The target is a condensation domain-containing protein from Luteimonas, possibly a single domain of it.

Target sequence: MPAGERGRTRDLQRALRGYLSRHPGAADGIAGIRLWWLPAHLQGVGDRELRGALDDLVGRHEMQRTALIDGSELYASLATVAPVLHRHAQVRPTHH

Starting nanobody, numbered sequentially along the chain: EVQLVESGGGLVQAGGSLRLSCVASGISFNLDYMAWYRQPPGNERDWVATIIGSTIKYADSVKGRFTVSRDNAKNTLYLQMNSLEPEDTATYYCWDLPDGIWGQGTLVTVSS

The two are predicted to dock like this:
Amino acid sequence: MPAGERGRTRDLQRALRGYLSRHPGAADGIAGIRLWWLPAHLQGVGDRELRGALDDLVGRHEMQRTALIDGSELYASLATVAPVLHRHAQVRPTHH
Amino acid sequence: EVQLVESGGGLVQAGGSLRLSCVASGISFNLDYMAWYRQPPGNERDWVATIIGSTIKYADSVKGRFTVSRDNAKNTLYLQMNSLEPEDTATYYCWDLPDGIWGQGTLVTVSS
Repeated sequence: MPAGERGRTRDLQRALRGYLSRHPGAADGIAGIRLWWLPAHLQGVGDRELRGALDDLVGRHEMQRTALIDGSELYASLATVAPVLHRHAQVRPTHH
Repeated sequence: EVQLVESGGGLVQAGGSLRLSCVASGISFNLDYMAWYRQPPGNERDWVATIIGSTIKYADSVKGRFTVSRDNAKNTLYLQMNSLEPEDTATYYCWDLPDGIWGQGTLVTVSS
């Protein structure tokens, strides 16, 4: 694995942890995290790389991930209250 | 697609109040999945509030002073800002979480 990619993943995760420690109630999707959470020098990272860093934090139980109705995903810290999705106008039976 | 227009910014003295509006339009808009962010003069962008369904979370710096509300009939999200401080000076943006869309922002200036 290239050392630059591994170092960039650590920089991403440090920035993400820092942001959520200052903003424990924040939640957003990939686009919002890139735009609003990351410092400018990290905003150029691709969606796949950013998603990988976020999903690793989810797997480490440092963040949580929740799906929205359109299949997009929200990420938040494991702060005192987890994000809850309510589909008040679009209750849909789940089956396969 | 969702389009967002923020308004209601202006100059206000410390201790004052303003109400910001975010009018949403488009094929799919859902005021249940929104956020407010602000960008003070400088480089840091600040989270203000997140709306996910019936849950609304606020940044510690604004908790108790700012209140989010919405009027679904008007497709409008509101940010009521009370007890404003000079540190609240920023351009305020509403943000649509599902589509990742923002408006041009509305400038709030709080003078001492």

All structures and outcomes described here are computed predictions, and none has been measured.

## Mutant 1: K57F, L97Y

With K57F in CDR2 and L97Y in CDR3, the modelled interface improves over the starting design. Lys57 only grazes the target, whereas Phe57 packs against its Thr80 and Val81. Tyr97 keeps the leucine's contact with target Leu74 and adds Leu68, which binder Pro98 releases. Either ring may help by covering nonpolar surface. This mutant becomes the incumbent, the best design so far.

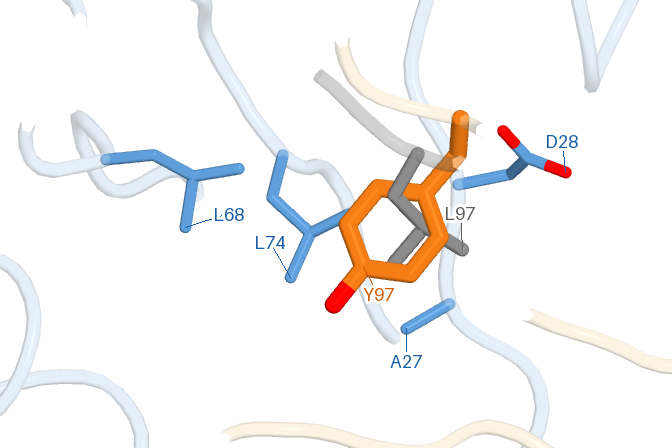
L97Y near target Leu68 and Leu74, with the old side chain gray, the new one orange and target residues blue. In every panel, a dashed line is a polar contact in that particular model; a bond that most other predictions lack is treated as absent in the text.

## Mutant 2: Y33F, A59L

The modelled interface deteriorates sharply with Y33F in CDR1 and A59L in CDR2, and no reliable binding pose emerges. Tyr33 only brushes target Ile69 and His88, and Ala59 has no stable contact, so the contacts do not explain the loss.

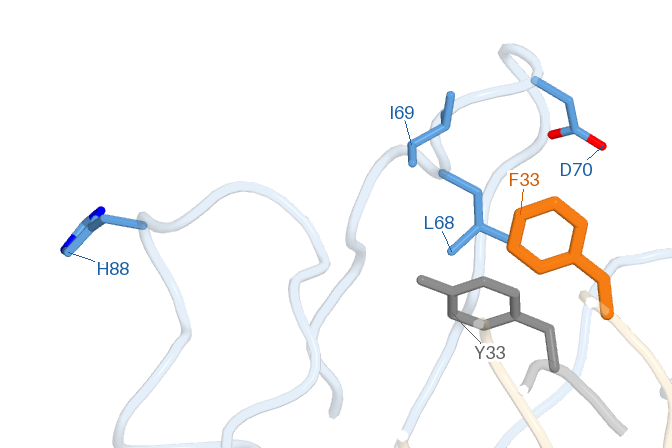
Y33F beside target Leu68, Ile69, Asp70 and His88.

## Mutant 3: Y33N, T55M

Pairing Y33N with T55M in CDR2 makes the modelled interface deteriorate severely, leaving the pose uncertain. Tyr33 makes only glancing contacts, as does Thr55 with target Val84, so neither the smaller amide nor the longer methionine is an obvious cause.

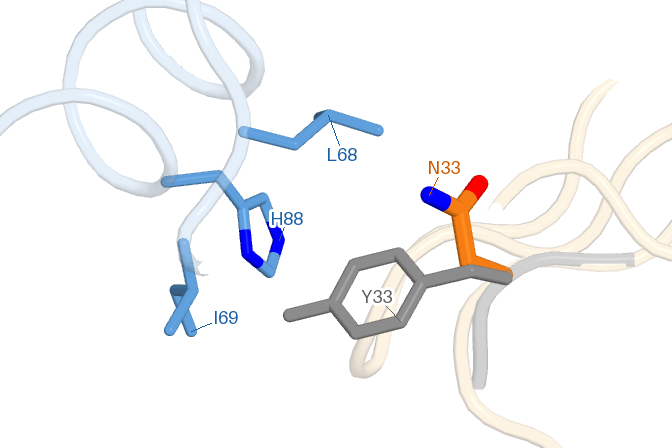
Y33N laid onto the incumbent's pose, near target Leu68, Ile69 and His88.

## Mutant 4: F57I, Y97E

Under F57I and Y97E, the modelled interface deteriorates greatly and the nanobody cannot be placed with confidence. Both substitutions remove rings that pack on the target. Glutamate may be a poor match for target Leu68 and Leu74, with acidic Asp28 nearby, but its effect cannot be separated from the isoleucine's.

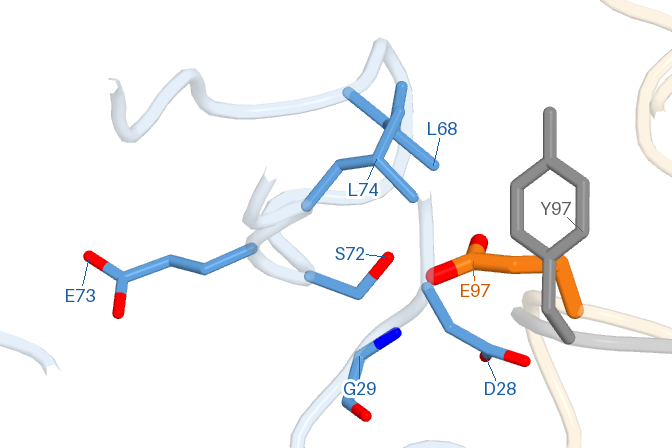
Y97E laid onto the incumbent's pose, near target Asp28, Leu68 and Leu74.

## Mutant 5: Y33R

Y33R alone improves the modelled interface and gives the new incumbent. Where tyrosine skims target Ile69 and His88, arginine packs on Leu68, while binder Tyr97 gives up that contact. A long side chain with a positive tip plausibly suits a leucine that lies close to the target's Asp70.

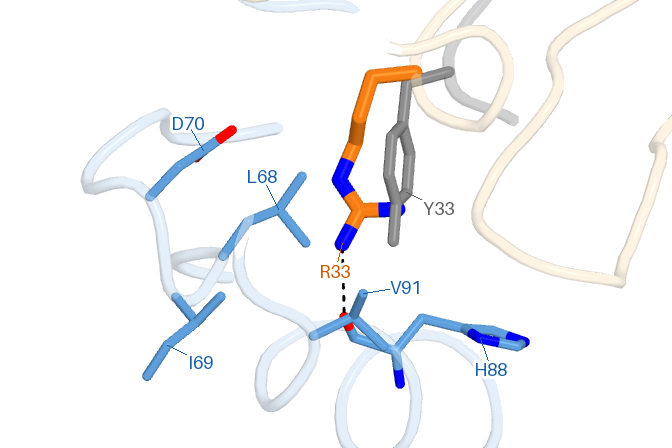
Y33R among target Leu68, Ile69, Asp70 and His88.

## Mutant 6: F57N, Y97N

When F57N and Y97N are combined, the modelled interface deteriorates markedly, with no dependable pose. In the incumbent, Phe57 rests on target Val81 and Val84, and Tyr97 on Leu74. Short, polar asparagines probably cover these hydrophobic spots poorly.

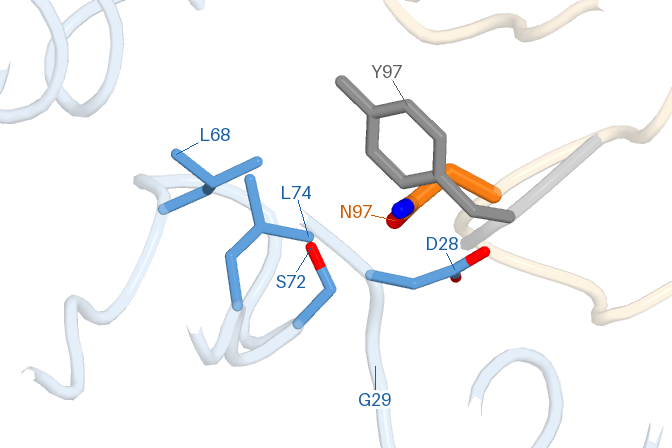
Y97N laid onto the incumbent's pose, near target Asp28, Leu68 and Leu74.

## Mutant 7: S54D, F57L

The CDR2 substitutions S54D and F57L improve the modelled interface. Asp54, like the serine, only grazes target His88. Leu57 keeps target Val84 but lets go of Val81, and binder Thr55 now packs on His88. The loop may settle better against the target, though neither substitution can be credited alone. Both are carried forward in the new incumbent.

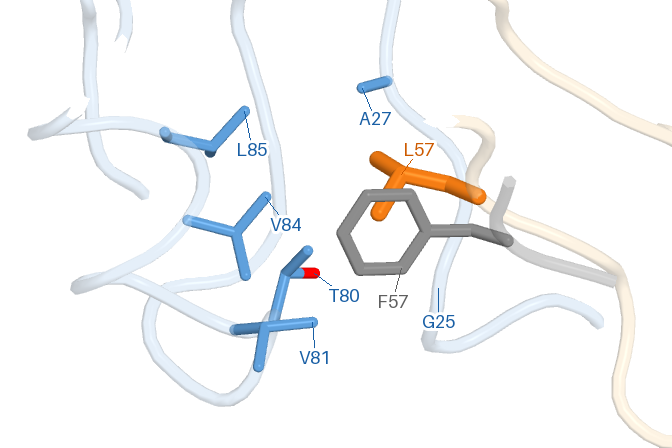
F57L near target Thr80, Val81, Val84 and Leu85.

## Mutant 8: R33L, W95Y

R33L together with W95Y in CDR3 causes the modelled interface to deteriorate heavily, and no trustworthy pose remains. In the incumbent, Arg33 forms a salt bridge with target Asp70, which leucine cannot make. Trp95 hydrogen-bonds to target Asp28 and packs on Ala31, Gly32, Leu35 and Trp36, a helical surface that tyrosine may be too small to fill.

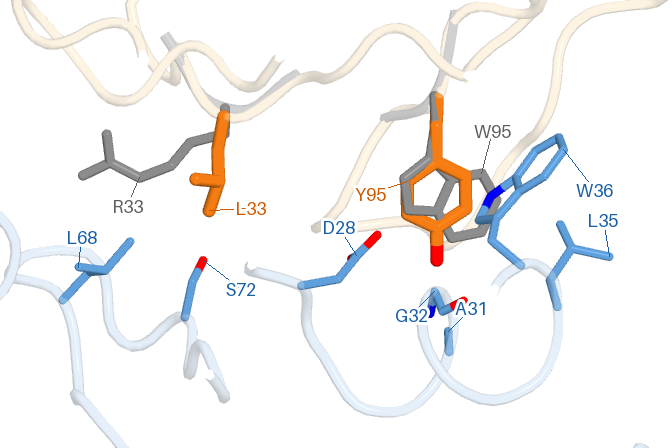
W95Y and R33L laid onto the incumbent's pose, with target Asp28, Leu35, Trp36 and Leu68.

## Mutant 9: L57F, Y97R

L57F with Y97R leaves the modelled interface about level, so the incumbent stays. Phe57 extends the packing from target Val84 to Thr80 and Leu85. Arg97 trades the tyrosine's contact with target Leu74 for one with oppositely charged Asp28, and binder Arg33 loses Leu68. Gains and losses may cancel.

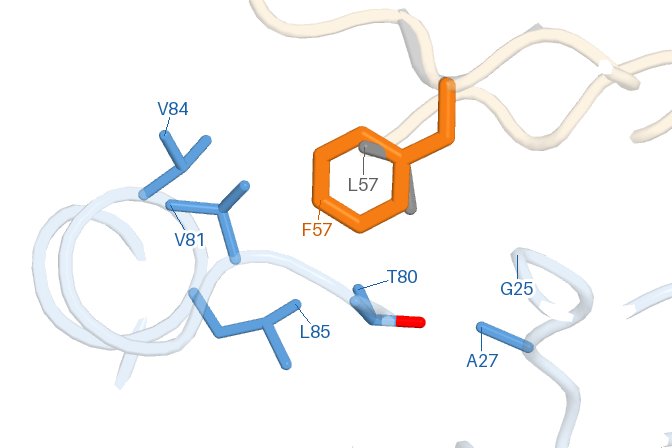
L57F beside target Thr80, Val84 and Leu85.

## Mutant 10: I52G, L57Y

The modelled interface deteriorates steeply with I52G and L57Y, both in CDR2, and the pose becomes unreliable. Ile52 packs on target Leu68, Leu74 and His88, and its backbone hydrogen-bonds to His88. Glycine removes that side chain and may loosen the loop, while Tyr57 would bring a hydroxyl toward the nonpolar patch at target Val84.

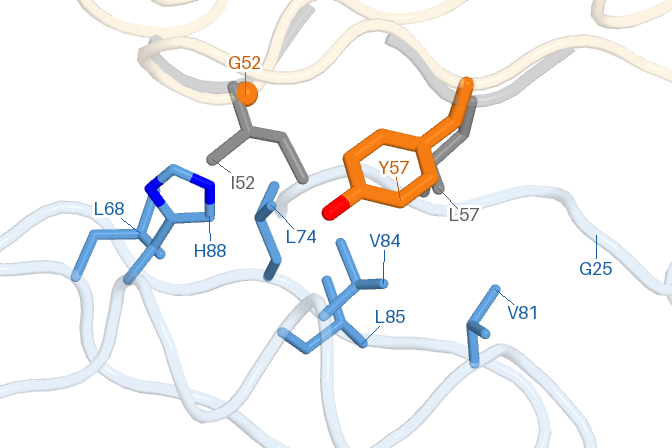
L57Y and I52G laid onto the incumbent's pose, with target Leu68, Leu74, Val84 and His88.

## Mutant 11: L57D, W95S

After L57D and W95S, the modelled interface deteriorates drastically, yielding no credible pose. Aspartate puts a charge where leucine meets target Val84, and serine is far too small to replace tryptophan against the target helix. Either loss of hydrophobic packing could be responsible.

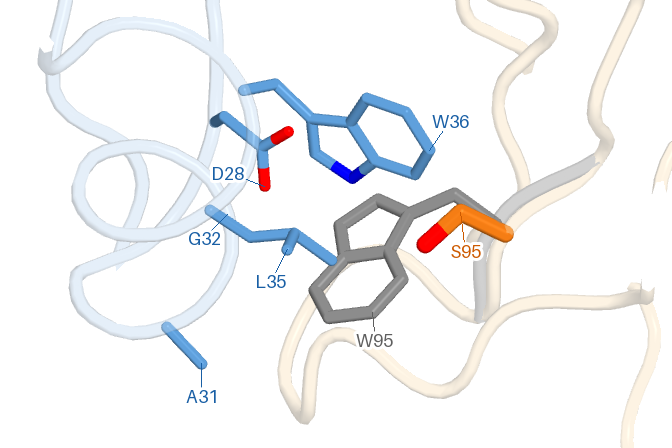
W95S laid onto the incumbent's pose, facing target Asp28, Ala31, Gly32, Leu35 and Trp36.

## Mutant 12: L57R, Y97P

With L57R and Y97P, the modelled interface deteriorates by a wide margin. Arg57 leaves target Val84 to pack on Ala27 and Val81 and hydrogen-bond to the Gly25 backbone. Pro97 loses target Leu74 and only brushes Asp28 and Ala31. Binder Arg33 gains a hydrogen bond to Ser72 but stops packing on Asp70, while binder Trp47 and Ile52 lose packing on His23 and His88, respectively. The new polar contacts apparently do not make up for this.

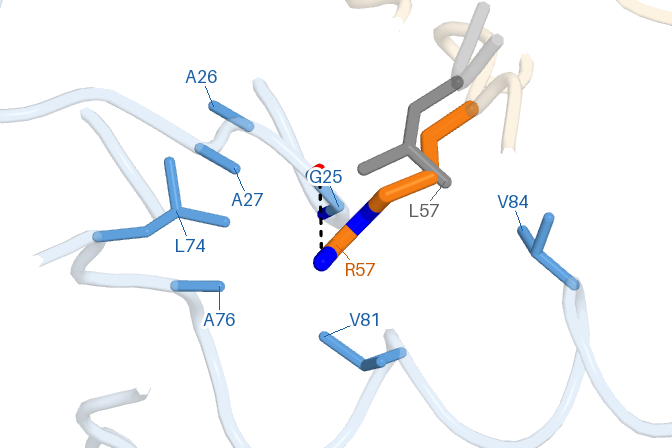
L57R near target Gly25, Ala27, Val81 and Val84.

## Mutant 13: R33Y, W95Q

Combining R33Y with W95Q makes the modelled interface deteriorate sharply, with no settled pose. Tyrosine cannot form the salt bridge to target Asp70. Glutamine could in principle donate a hydrogen bond to target Asp28, but lacks the broad ring that lies against Leu35 and Trp36.

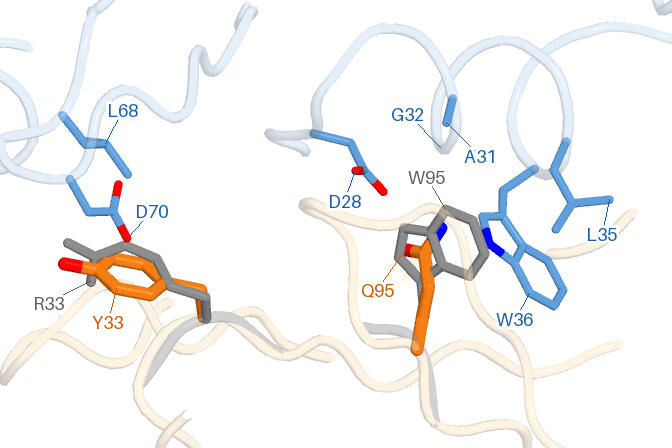
R33Y and W95Q laid onto the incumbent's pose, with target Asp28, Leu35, Trp36 and Asp70.

## Mutant 14: D54E

D54E leaves the modelled interface essentially unchanged, and the incumbent is retained. Both acids make only marginal contact with target His88, which suggests that the extra length matters little at this edge.

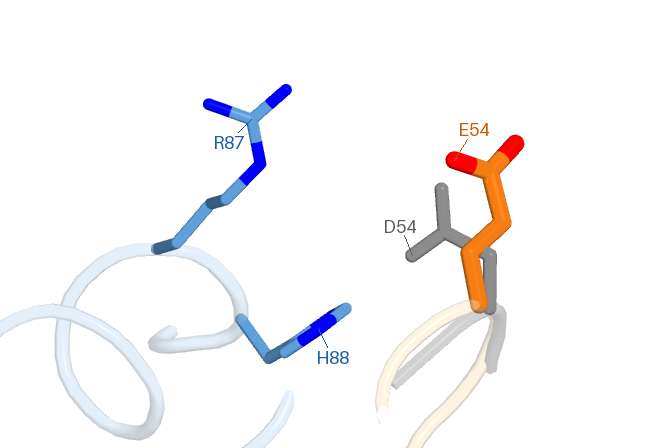
D54E next to target Arg87 and His88.

## Mutant 15: R33Y, T55N

The modelled interface deteriorates with R33Y and T55N. Tyr33 only skims target Ile69 and Asp70, losing the salt bridge and the packing on Leu68. Thr55 packs on target Val84 and His88 and hydrogen-bonds to the latter, whereas Asn55 merely grazes Val84. Binder Tyr97 takes up Leu68 as Ile52 releases it, and Arg45 gains a hydrogen bond to the target's Leu38 backbone, apparently too little to compensate.

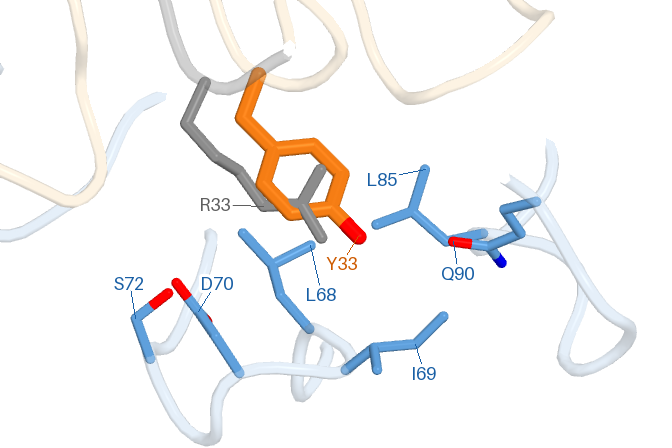
R33Y near target Leu68, Ile69 and Asp70.

## Mutant 16: L31F, R33Y

L31F and R33Y, both in CDR1, make the modelled interface deteriorate severely, and no pose is predicted with confidence. The salt bridge to target Asp70 is again removed. Leu31 has no persistent target contact, so the contacts do not explain why this loss exceeds that of mutant 15.

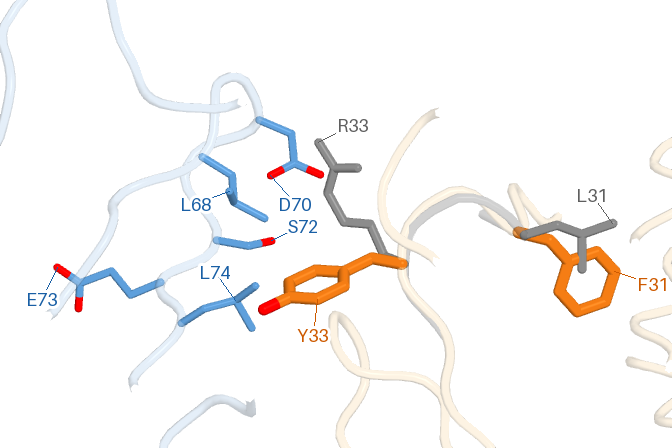
R33Y and L31F laid onto the incumbent's pose, with target Leu68, Asp70 and Leu74.

## Mutant 17: P98K

With P98K in CDR3, the modelled interface holds about steady and the incumbent remains. Proline just brushes target Ser72, while lysine packs on Asp70. The charges are complementary, but binder Arg33 already pairs with that aspartate, so a second positive group may add little.

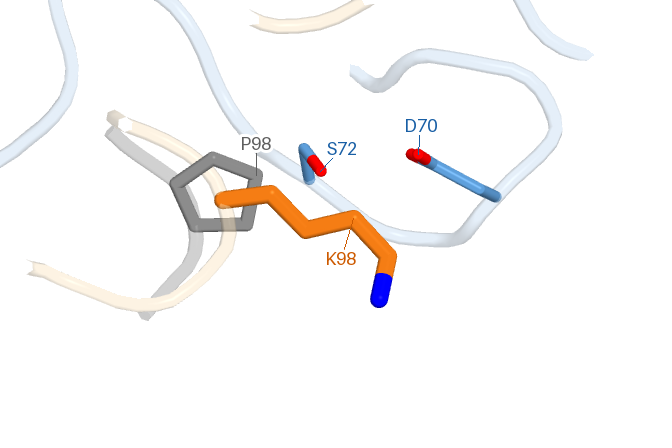
P98K beside target Asp70 and Ser72.

## Mutant 18: I52T, W95Y

Under I52T and W95Y, the modelled interface deteriorates greatly and the pose is again unresolved. Threonine offers less nonpolar surface to target Leu68 and Leu74, and tyrosine a smaller ring to the helix carrying Leu35 and Trp36. Either could account for the result.

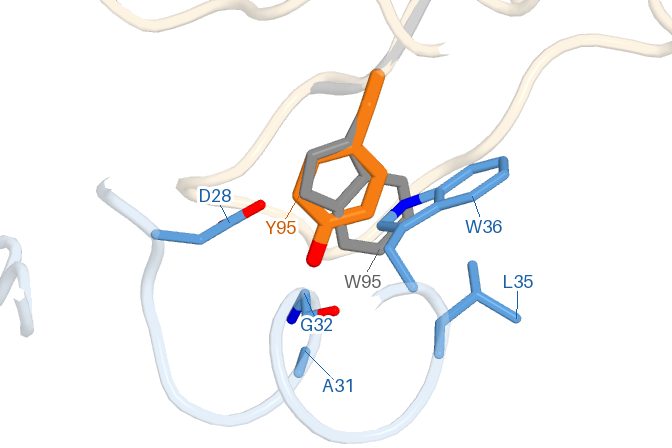
W95Y laid onto the incumbent's pose, facing target Asp28, Ala31, Gly32, Leu35 and Trp36.

## The resulting design

Mutant 7 is the best design overall, differing from the start by Y33R, S54D, K57L and L97Y. Its modelled interface is confidently predicted and greatly improved over the starting one.

Final sequence: EVQLVESGGGLVQAGGSLRLSCVASGISFNLDRMAWYRQPPGNERDWVATIIGDTILYADSVKGRFTVSRDNAKNTLYLQMNSLEPEDTATYYCWDYPDGIWGQGTLVTVSS

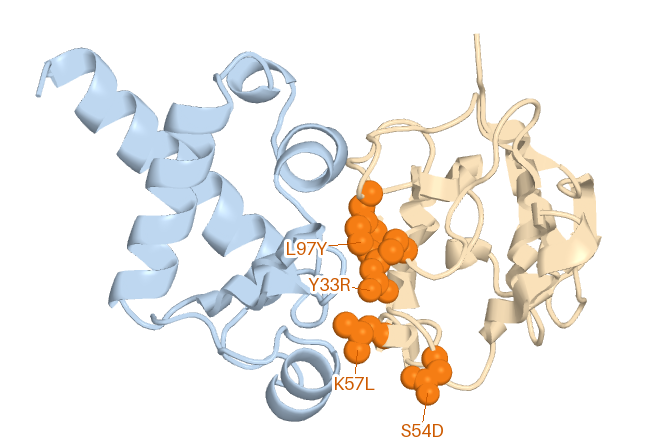
The final complex, with the target pale blue, the binder pale orange and side chains that differ from the start as orange spheres.

## What the predictions favor

The predictions favor aromatic coverage of the target helix around Leu35 and Trp36, supplied by binder Trp95 and framework residues Tyr37, Tyr93 and Trp102. Trp95 and Tyr37 also hydrogen-bond to target Asp28. Nearby, binder Trp47 packs on Tyr19 and His23, and Glu44 forms a salt bridge with Arg22. These framework positions are never varied, so their importance is inferred from contacts.

At binder position 33, arginine is favored, spanning target Leu68 and Asp70; it is the only improvement traced to a single substitution. Position 52 appears to need a hydrophobic side chain such as isoleucine against Leu68 and Leu74, and Thr55 suits His88. Leucine or phenylalanine fits position 57 against Val84. Tyr97 covers Leu74, although arginine is tolerated there alongside Phe57. Positions 54 and 98 accept the alternatives tried without gain.

The predictions argue against shrinking Trp95 or Ile52, removing the charge at 33, placing polar or charged residues at 57, and using glutamate, asparagine or proline at 97. Each of these warnings rests on double mutants, so the share due to any one substitution remains uncertain.